The target was a tail assembly chaperone from Leucobacter: MTETTRTKSAKKPADHKPANTATVKVKYAGAEFEVPVGAASSARLLRLLEKNAIAAAIERLIGDDGYDRLLDAIEDGFGTDDMEKVAEFLGKALEAAGAKN

The starting binder was a nanobody of 119 residues: QVQLVESGGGLVQAGGSLRLSCAASGYISKIFQMGWYRQAPGKERELVAGIIWSSDATYYADSVKGRFTISRDNAKNTVYLQMNSLKPEDTAVYYCAASLYDYAGMFYWGQGTQVTVSS

Modelled complex:
């Protein structure tokens, strides 16, 4: 069959393409998060780090939903969503994603 | 509250090496990251490398990747920049900078140290 007659909703490129990035799992505060491998090489992420835009950097790594899950996990585990804990996660995520020379 | 003091600059031939040091003192418990920036005459200050204070995560500008290494010693108060395979284009004043967990941008800056690479 060259092509089935199935009713294709918009052929999403993601349905038929390999992932553009692999991910690595990062455990923090009792939860797990998937972080793109090689994210530390992103020029857009680098600009966020230069600006010390910690929340935006995390959202770029794990998405808005992932960030909400992170805040919930931190609050559950430590009693508050302290910025120190959020920043600690960012450091671990970058290390896991290959942020090394 | 945080004082940053750079050292290790100087004159070096192209292809040579230098090691910069940045000693941090004061209330360093709120530092999130430290980095090296440089400014050549007539140019904007630009990132060279950074290191996350609480982890081993590092990042580099493309122009220095593979040649420069940022590191932090076990005493935790000093950050280093090992600069290898130096080029005349690396000539600049090099500044140490630090950011805090809860403030935008690099908040503390050193006075800078001159690096001059001759051809």

Residues are numbered sequentially along each chain, without an antibody numbering scheme. All structures and binding outcomes described here were predicted by computer, and none was measured.

The site comprised two largely helical stretches of the target, Leu46 to Ile54 and Met83 to Glu95, and its tail, Ala99 to Asn101. The binder's Phe32 in CDR1, Leu47 in the framework, and Ile52, Ala57 and Tyr59 in CDR2 covered a mostly nonpolar surface on the helices. Its Gln33 and CDR3 loop formed hydrogen bonds with Asn52, a loop residue of the target. Each mutation was made in the best design so far, called the reference.

## Trial 1: Thr58Val

Introduced into the starting design, Thr58Val produced a gain in predicted binding. In CDR2, the threonine had only grazed the target's tail. Valine lay against target Lys100 and Asn101, and its backbone formed a hydrogen bond with that of Ala99, although binder Tyr60 lost its packing on target Asn101. Exchanging a hydroxyl for a methyl group probably let the tail settle more closely. This variant became the reference.

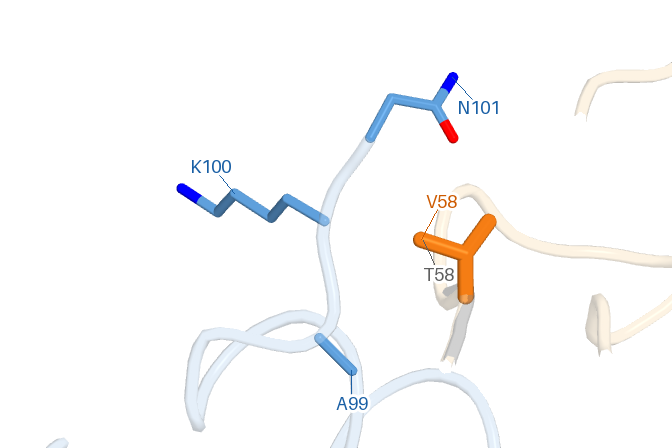
Thr58Val, with the old side chain in gray, the new one in orange, and target Ala99, Lys100 and Asn101 in blue. The close-ups each come from a single predicted structure, whose polar contacts are dashed; the discussion ignores those that don't recur across predictions.

## Trial 2: Ser54Ala

Ser54Ala was a loser for predicted binding, by a wide margin. This CDR2 serine had no persistent contact with the target, and alanine merely brushed target Glu88. Elsewhere, binder Val58 lost its hydrogen bond to target Ala99, and binder Asp56 no longer sat near target Glu95. The serine hydroxyl may therefore have helped to shape the loop.

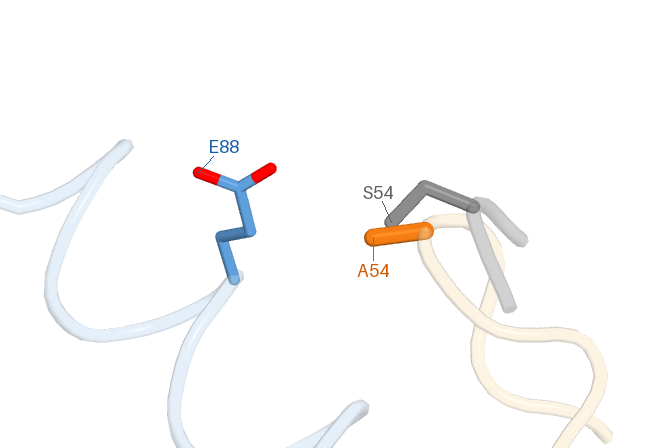
Ser54Ala, shown with target Glu88.

## Trial 3: Ser99Thr

As far as predicted binding went, Ser99Thr was highly detrimental. Ser99 in CDR3 had both rested against target Asn52 and hydrogen-bonded to it. Threonine retains a hydroxyl, yet the variant could not be placed reliably on the target. Its extra methyl group probably crowded a closely fitted polar site.

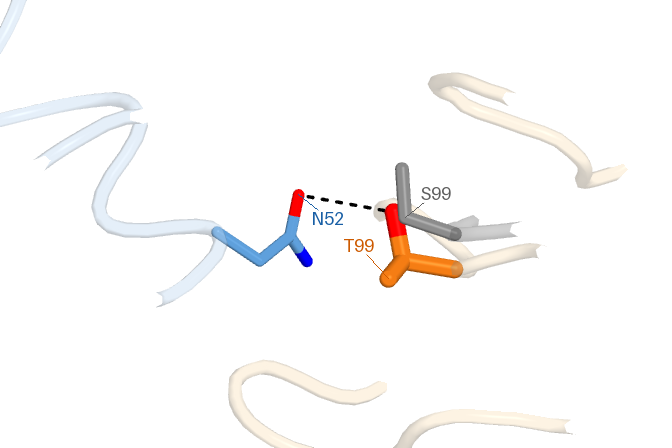
Ser99Thr, shown with target Asn52.

## Trial 4: Tyr59Asn

The Tyr59Asn change severely hurt predicted binding. The CDR2 tyrosine had covered target Leu46 and Leu49, and with asparagine no dependable model of the complex emerged. A short, polar amide was presumably a poor substitute for a broad ring against these leucines.

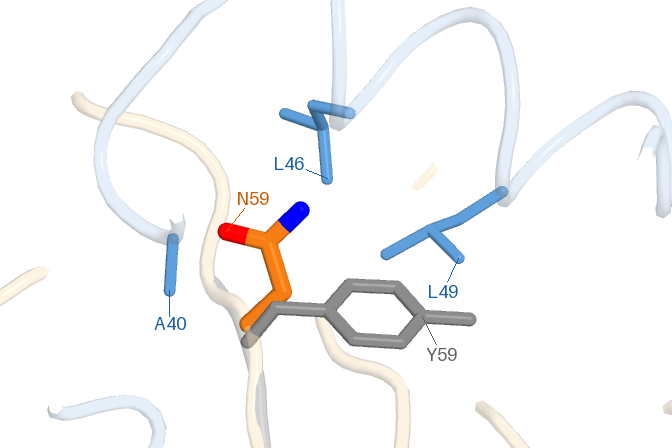
Tyr59Asn overlaid on the reference's pose, with target Ala40, Leu46 and Leu49.

## Trial 5: Phe32Tyr

The Phe32Tyr variant was predicted to bind far worse. Phe32 in CDR1 had nestled against target Ile54, Ala87 and Leu90, whereas the variant's position on the target was uncertain. Tyrosine adds only a hydroxyl, but burying a polar group without a partner is costly, and this hydrophobic patch probably could not accommodate one.

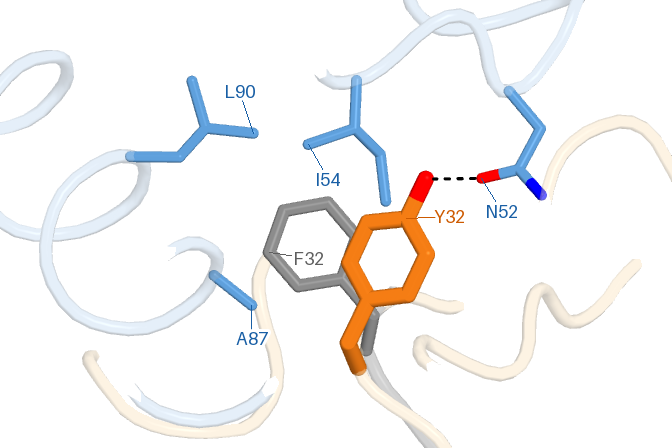
Phe32Tyr, shown with target Asn52, Ile54, Ala87 and Leu90.

## Trial 6: Tyr59Arg

Introduced into the reference, Tyr59Arg produced a large loss in predicted binding. With the CDR2 ring removed from target Leu46 and Leu49, the complex again had no well-defined arrangement. Arginine offered more length than asparagine without faring well either, which suggested that the leucines needed a nonpolar face to cover them.

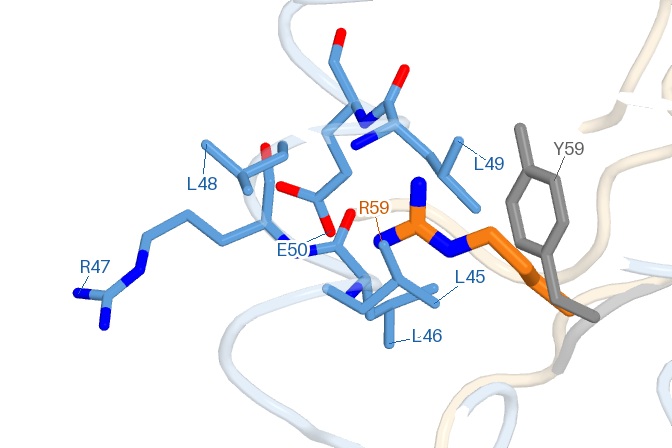
Tyr59Arg overlaid on the reference's pose, with target residues Leu45 to Glu50.

## Trial 7: Tyr101Trp

Tyr101Trp lost to the reference in predicted binding. In the reference, this CDR3 tyrosine lay across target Met83, Glu84 and Ala87. Tryptophan still reached Met83 and Glu84 but gave up its packing on Ala87, so the larger ring apparently fitted this helix less well.

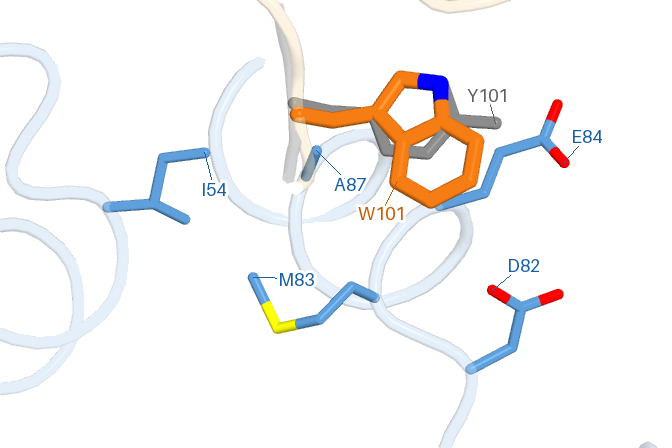
Tyr101Trp, shown with target Ile54, Asp82, Met83, Glu84 and Ala87.

## Trial 8: Val58Ile

For computed binding, Val58Ile was detrimental. Isoleucine preserved the CDR2 backbone hydrogen bond to target Ala99 but lost the packing against Lys100 and Asn101. A new hydrogen bond from the backbone of binder Asp56 to target Glu95 did not compensate. Taken with the threonine comparison, this suggested that the tail preferred a side chain both nonpolar and compact.

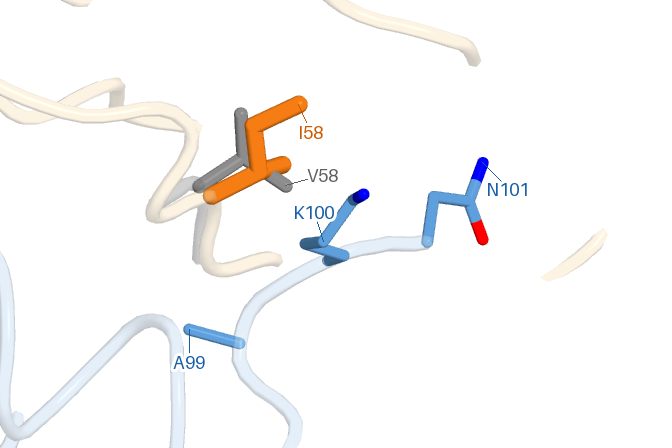
Val58Ile, shown with target Ala99, Lys100 and Asn101.

## Trial 9: Asp56Tyr

The Asp56Tyr change greatly hurt modelled binding. Asp56 in CDR2 had been close to target Glu95, while tyrosine found no lasting contact with the target. Separating like charges would ordinarily be expected to help, so the contacts did not explain the loss.

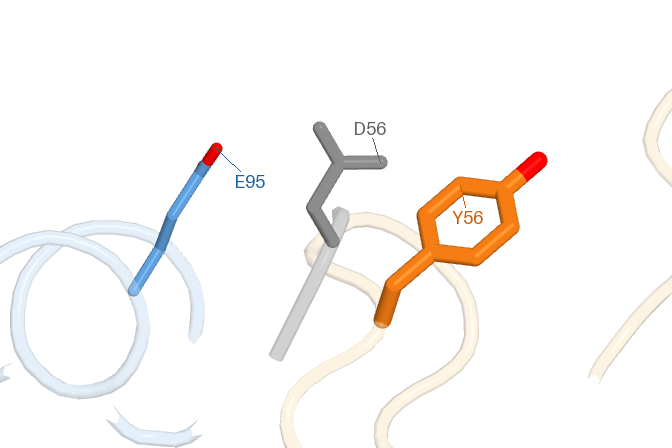
Asp56Tyr, shown with target Glu95.

## Trial 10: Tyr103Ser

The Tyr103Ser variant was predicted to bind better. Before and after the mutation, this CDR3 position hydrogen-bonded to target Asn52 through its backbone, leaving no change in contacts to explain the gain. The ring was apparently dispensable, and a small polar residue may have suited the loop better. The variant, carrying Thr58Val + Tyr103Ser, became the reference.

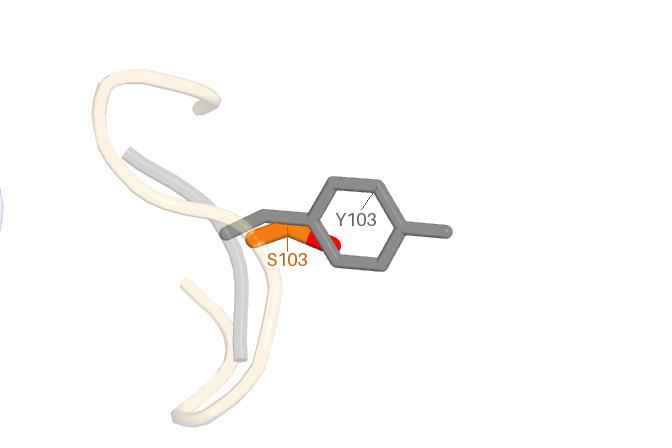
Tyr103Ser, with no target residue near enough to be drawn.

## Trial 11: Asp56Ser

Introduced into the new reference, Asp56Ser produced a large loss in predicted binding. Serine removed the charge near target Glu95 and only skimmed target Ala99. Hydrogen bonds that the reference made to target Asn101, from framework Tyr60 and the backbone of framework Ile70, also disappeared. The effect of this CDR2 mutation thus seemed to extend to the seating of the target's tail.

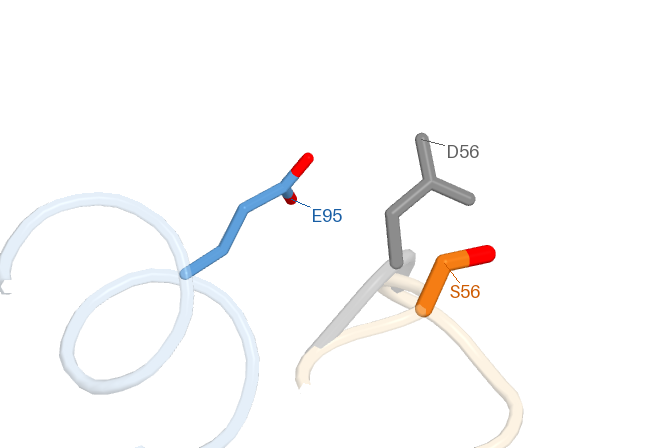
Asp56Ser, shown with target Glu95.

## Trial 12: Asp56Arg

Asp56Arg was a heavy loser for predicted binding. A positive charge in place of the CDR2 aspartate could in principle have formed a salt bridge with target Glu95, but arginine made no stable contact with the target. Proximity to an acidic residue was not enough to ensure a pairing.

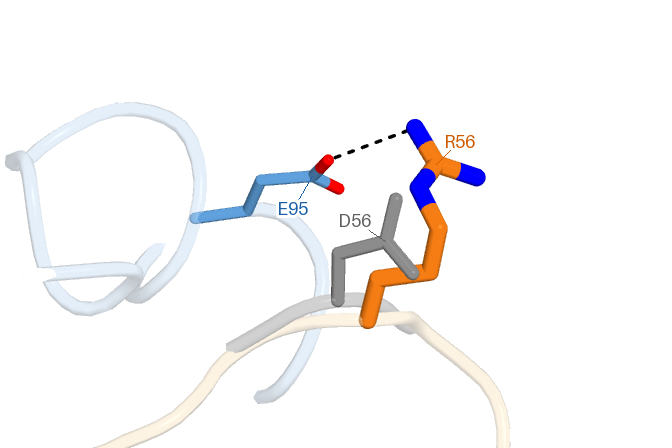
Asp56Arg, shown with target Glu95.

## Trial 13: Ser55Asn

As far as predicted binding went, Ser55Asn was strongly detrimental. Like the CDR2 serine, asparagine sat against target Gly91 and hydrogen-bonded to its backbone. It added a hydrogen bond to target Glu95, and another appeared between binder Lys65 and target Ser41. However, the backbone bond between binder Val58 and target Ala99 was lost. The larger side chain may have shifted the binder, gaining polar contacts at the expense of a more valuable one.

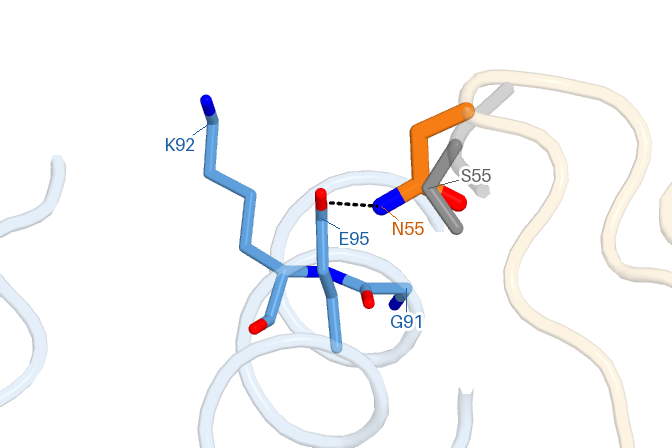
Ser55Asn, shown with target Gly91, Lys92 and Glu95.

## Trial 14: Asp56Leu

The Asp56Leu change badly hurt computed binding. Leucine resembles aspartate in shape and has no charge to repel target Glu95, but it did not engage the target consistently, and binder Ile70 lost its backbone hydrogen bond to target Asn101. Aromatic, small polar, basic and aliphatic replacements had now all fared poorly. Aspartate may have supported the conformation of CDR2, although the contacts did not establish this.

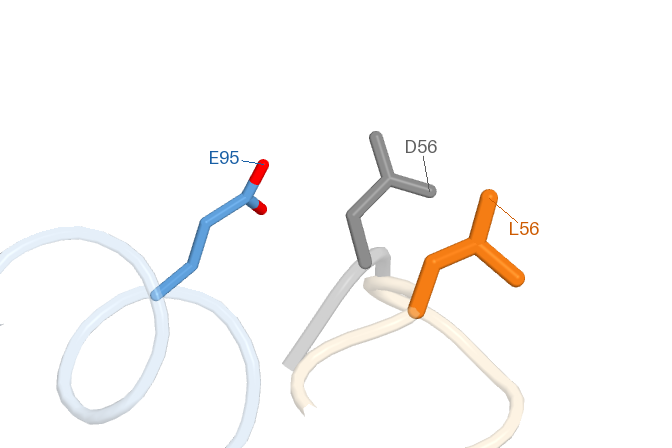
Asp56Leu, shown with target Glu95.

## Trial 15: Phe32Asn

The Phe32Asn variant was expected to bind much worse. It lacked the CDR1 ring that had covered target Ile54, Ala87 and Leu90, and no trustworthy placement was found for it. Since both a smaller and a larger replacement had added polarity and done badly, this patch appeared to favor a fully nonpolar partner.

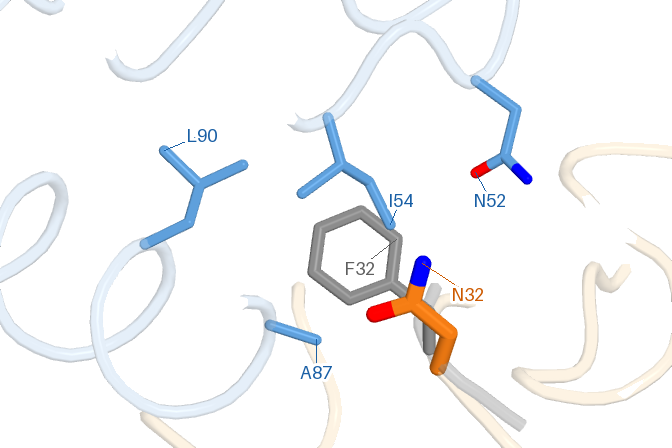
Phe32Asn overlaid on the reference's pose, with target Asn52, Ile54, Ala87 and Leu90.

## Trial 16: Gly105Arg

Introduced into the reference, Gly105Arg produced a steep loss in predicted binding. Gly105 in CDR3 had formed a main-chain hydrogen bond with the backbone of target Lys51, whereas the variant's binding geometry was unresolved. Such a close approach probably left little room for arginine, whose charge may also have been unwelcome beside the lysine.

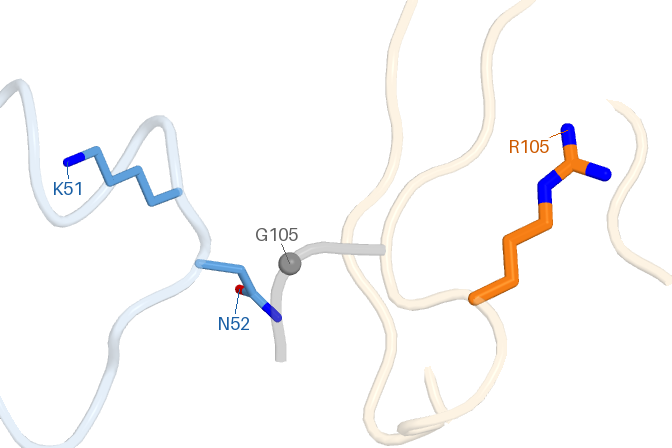
Gly105Arg overlaid on the reference's pose, with target Lys51 and Asn52.

## Trial 17: Gly105Ala

Gly105Ala lost heavily to the reference in predicted binding. The CDR3 backbone bond to target Lys51 gave way to glancing contact with Lys51 and Asn52. Binder Ser103 lost its hydrogen bond to target Asn52, and binder Tyr60 and Ile70 lost theirs to target Asn101. That a methyl group was so disruptive suggested a need for glycine's small size or backbone freedom.

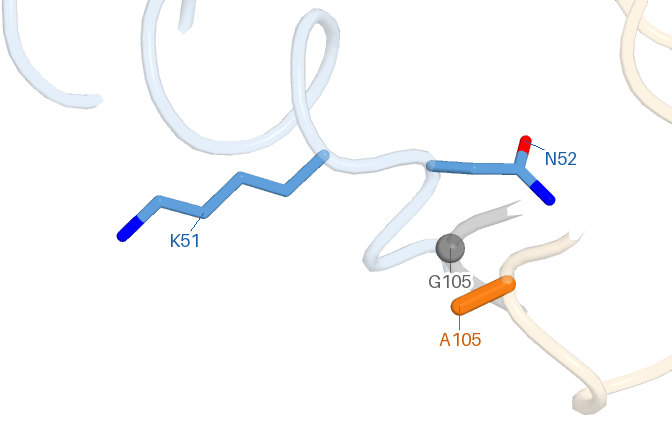
Gly105Ala, shown with target Lys51 and Asn52.

## Trial 18: Leu100Tyr

For predicted binding, Leu100Tyr was beneficial. This CDR3 position kept its backbone hydrogen bond to target Asn52, and the ring added no contact with the target. Elsewhere, binder Ile52 ceased to pack against target Gly91. The contacts did not account for the improvement, which may have arisen within the loop itself. The variant became the reference.

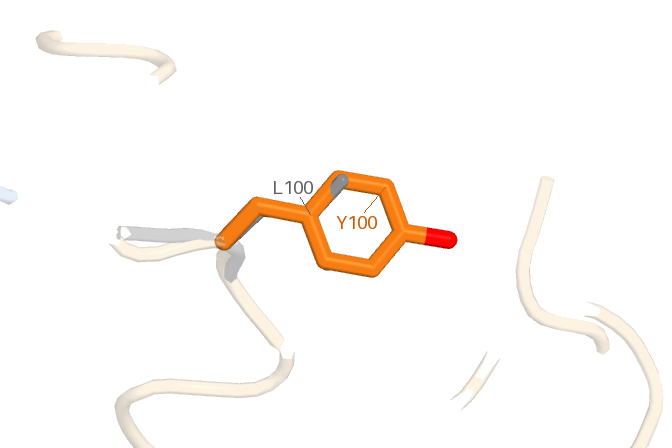
Leu100Tyr, with no target residue near enough to be drawn.

## The resulting design

The best design carried Thr58Val + Leu100Tyr + Tyr103Ser: QVQLVESGGGLVQAGGSLRLSCAASGYISKIFQMGWYRQAPGKERELVAGIIWSSDAVYYADSVKGRFTISRDNAKNTVYLQMNSLKPEDTAVYYCAASYYDSAGMFYWGQGTQVTVSS

It was predicted to bind far better than the starting nanobody, and its interface was modelled with confidence.

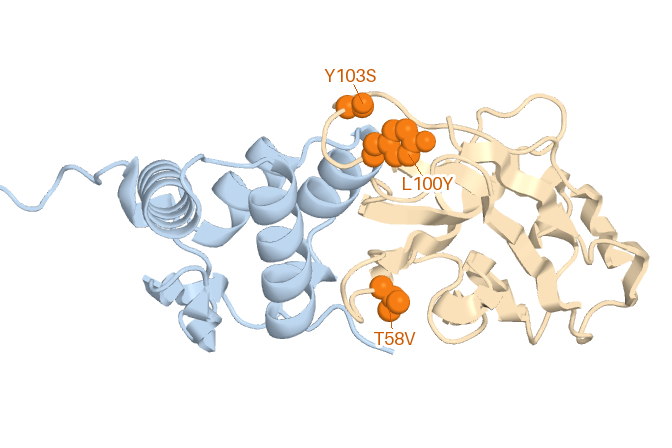
The whole final complex, with the target in pale blue, the binder in pale orange, and side chains that differ from the start as orange spheres.

## What this target wants from a binder

On the target's helices, the predictions favored well-fitted aromatic rings: binder Phe32 against target Ile54, Ala87 and Leu90, binder Tyr59 over target Leu46 and Leu49, and binder Tyr101 along target Met83, Glu84 and Ala87. They disfavored added polarity at position 32, polar or charged substitutes for the ring at 59, and a larger ring at 101. The binder's Gln33, Leu47, Ile52, Ala57 and Phe107 also lined the interface but were not varied.

Around target Lys51 and Asn52, the predictions favored close hydrogen bonding, with serine at binder position 99 and glycine at 105. Even an added methyl group was costly at either. The gains in CDR3 came from Tyr100 and Ser103, which met the target through their backbones.

In CDR2, the predictions favored a compact, nonpolar valine at position 58, bonded through its backbone to target Ala99, with framework Tyr60 and Ile70 holding target Asn101. They also favored keeping the binder's Ser54, Ser55 and Asp56, even though Ser54 made no regular contact and Asp56 lay beside a like charge. Mutations that loosened the hold on the target's tail were predicted to weaken binding, even when they added hydrogen bonds elsewhere.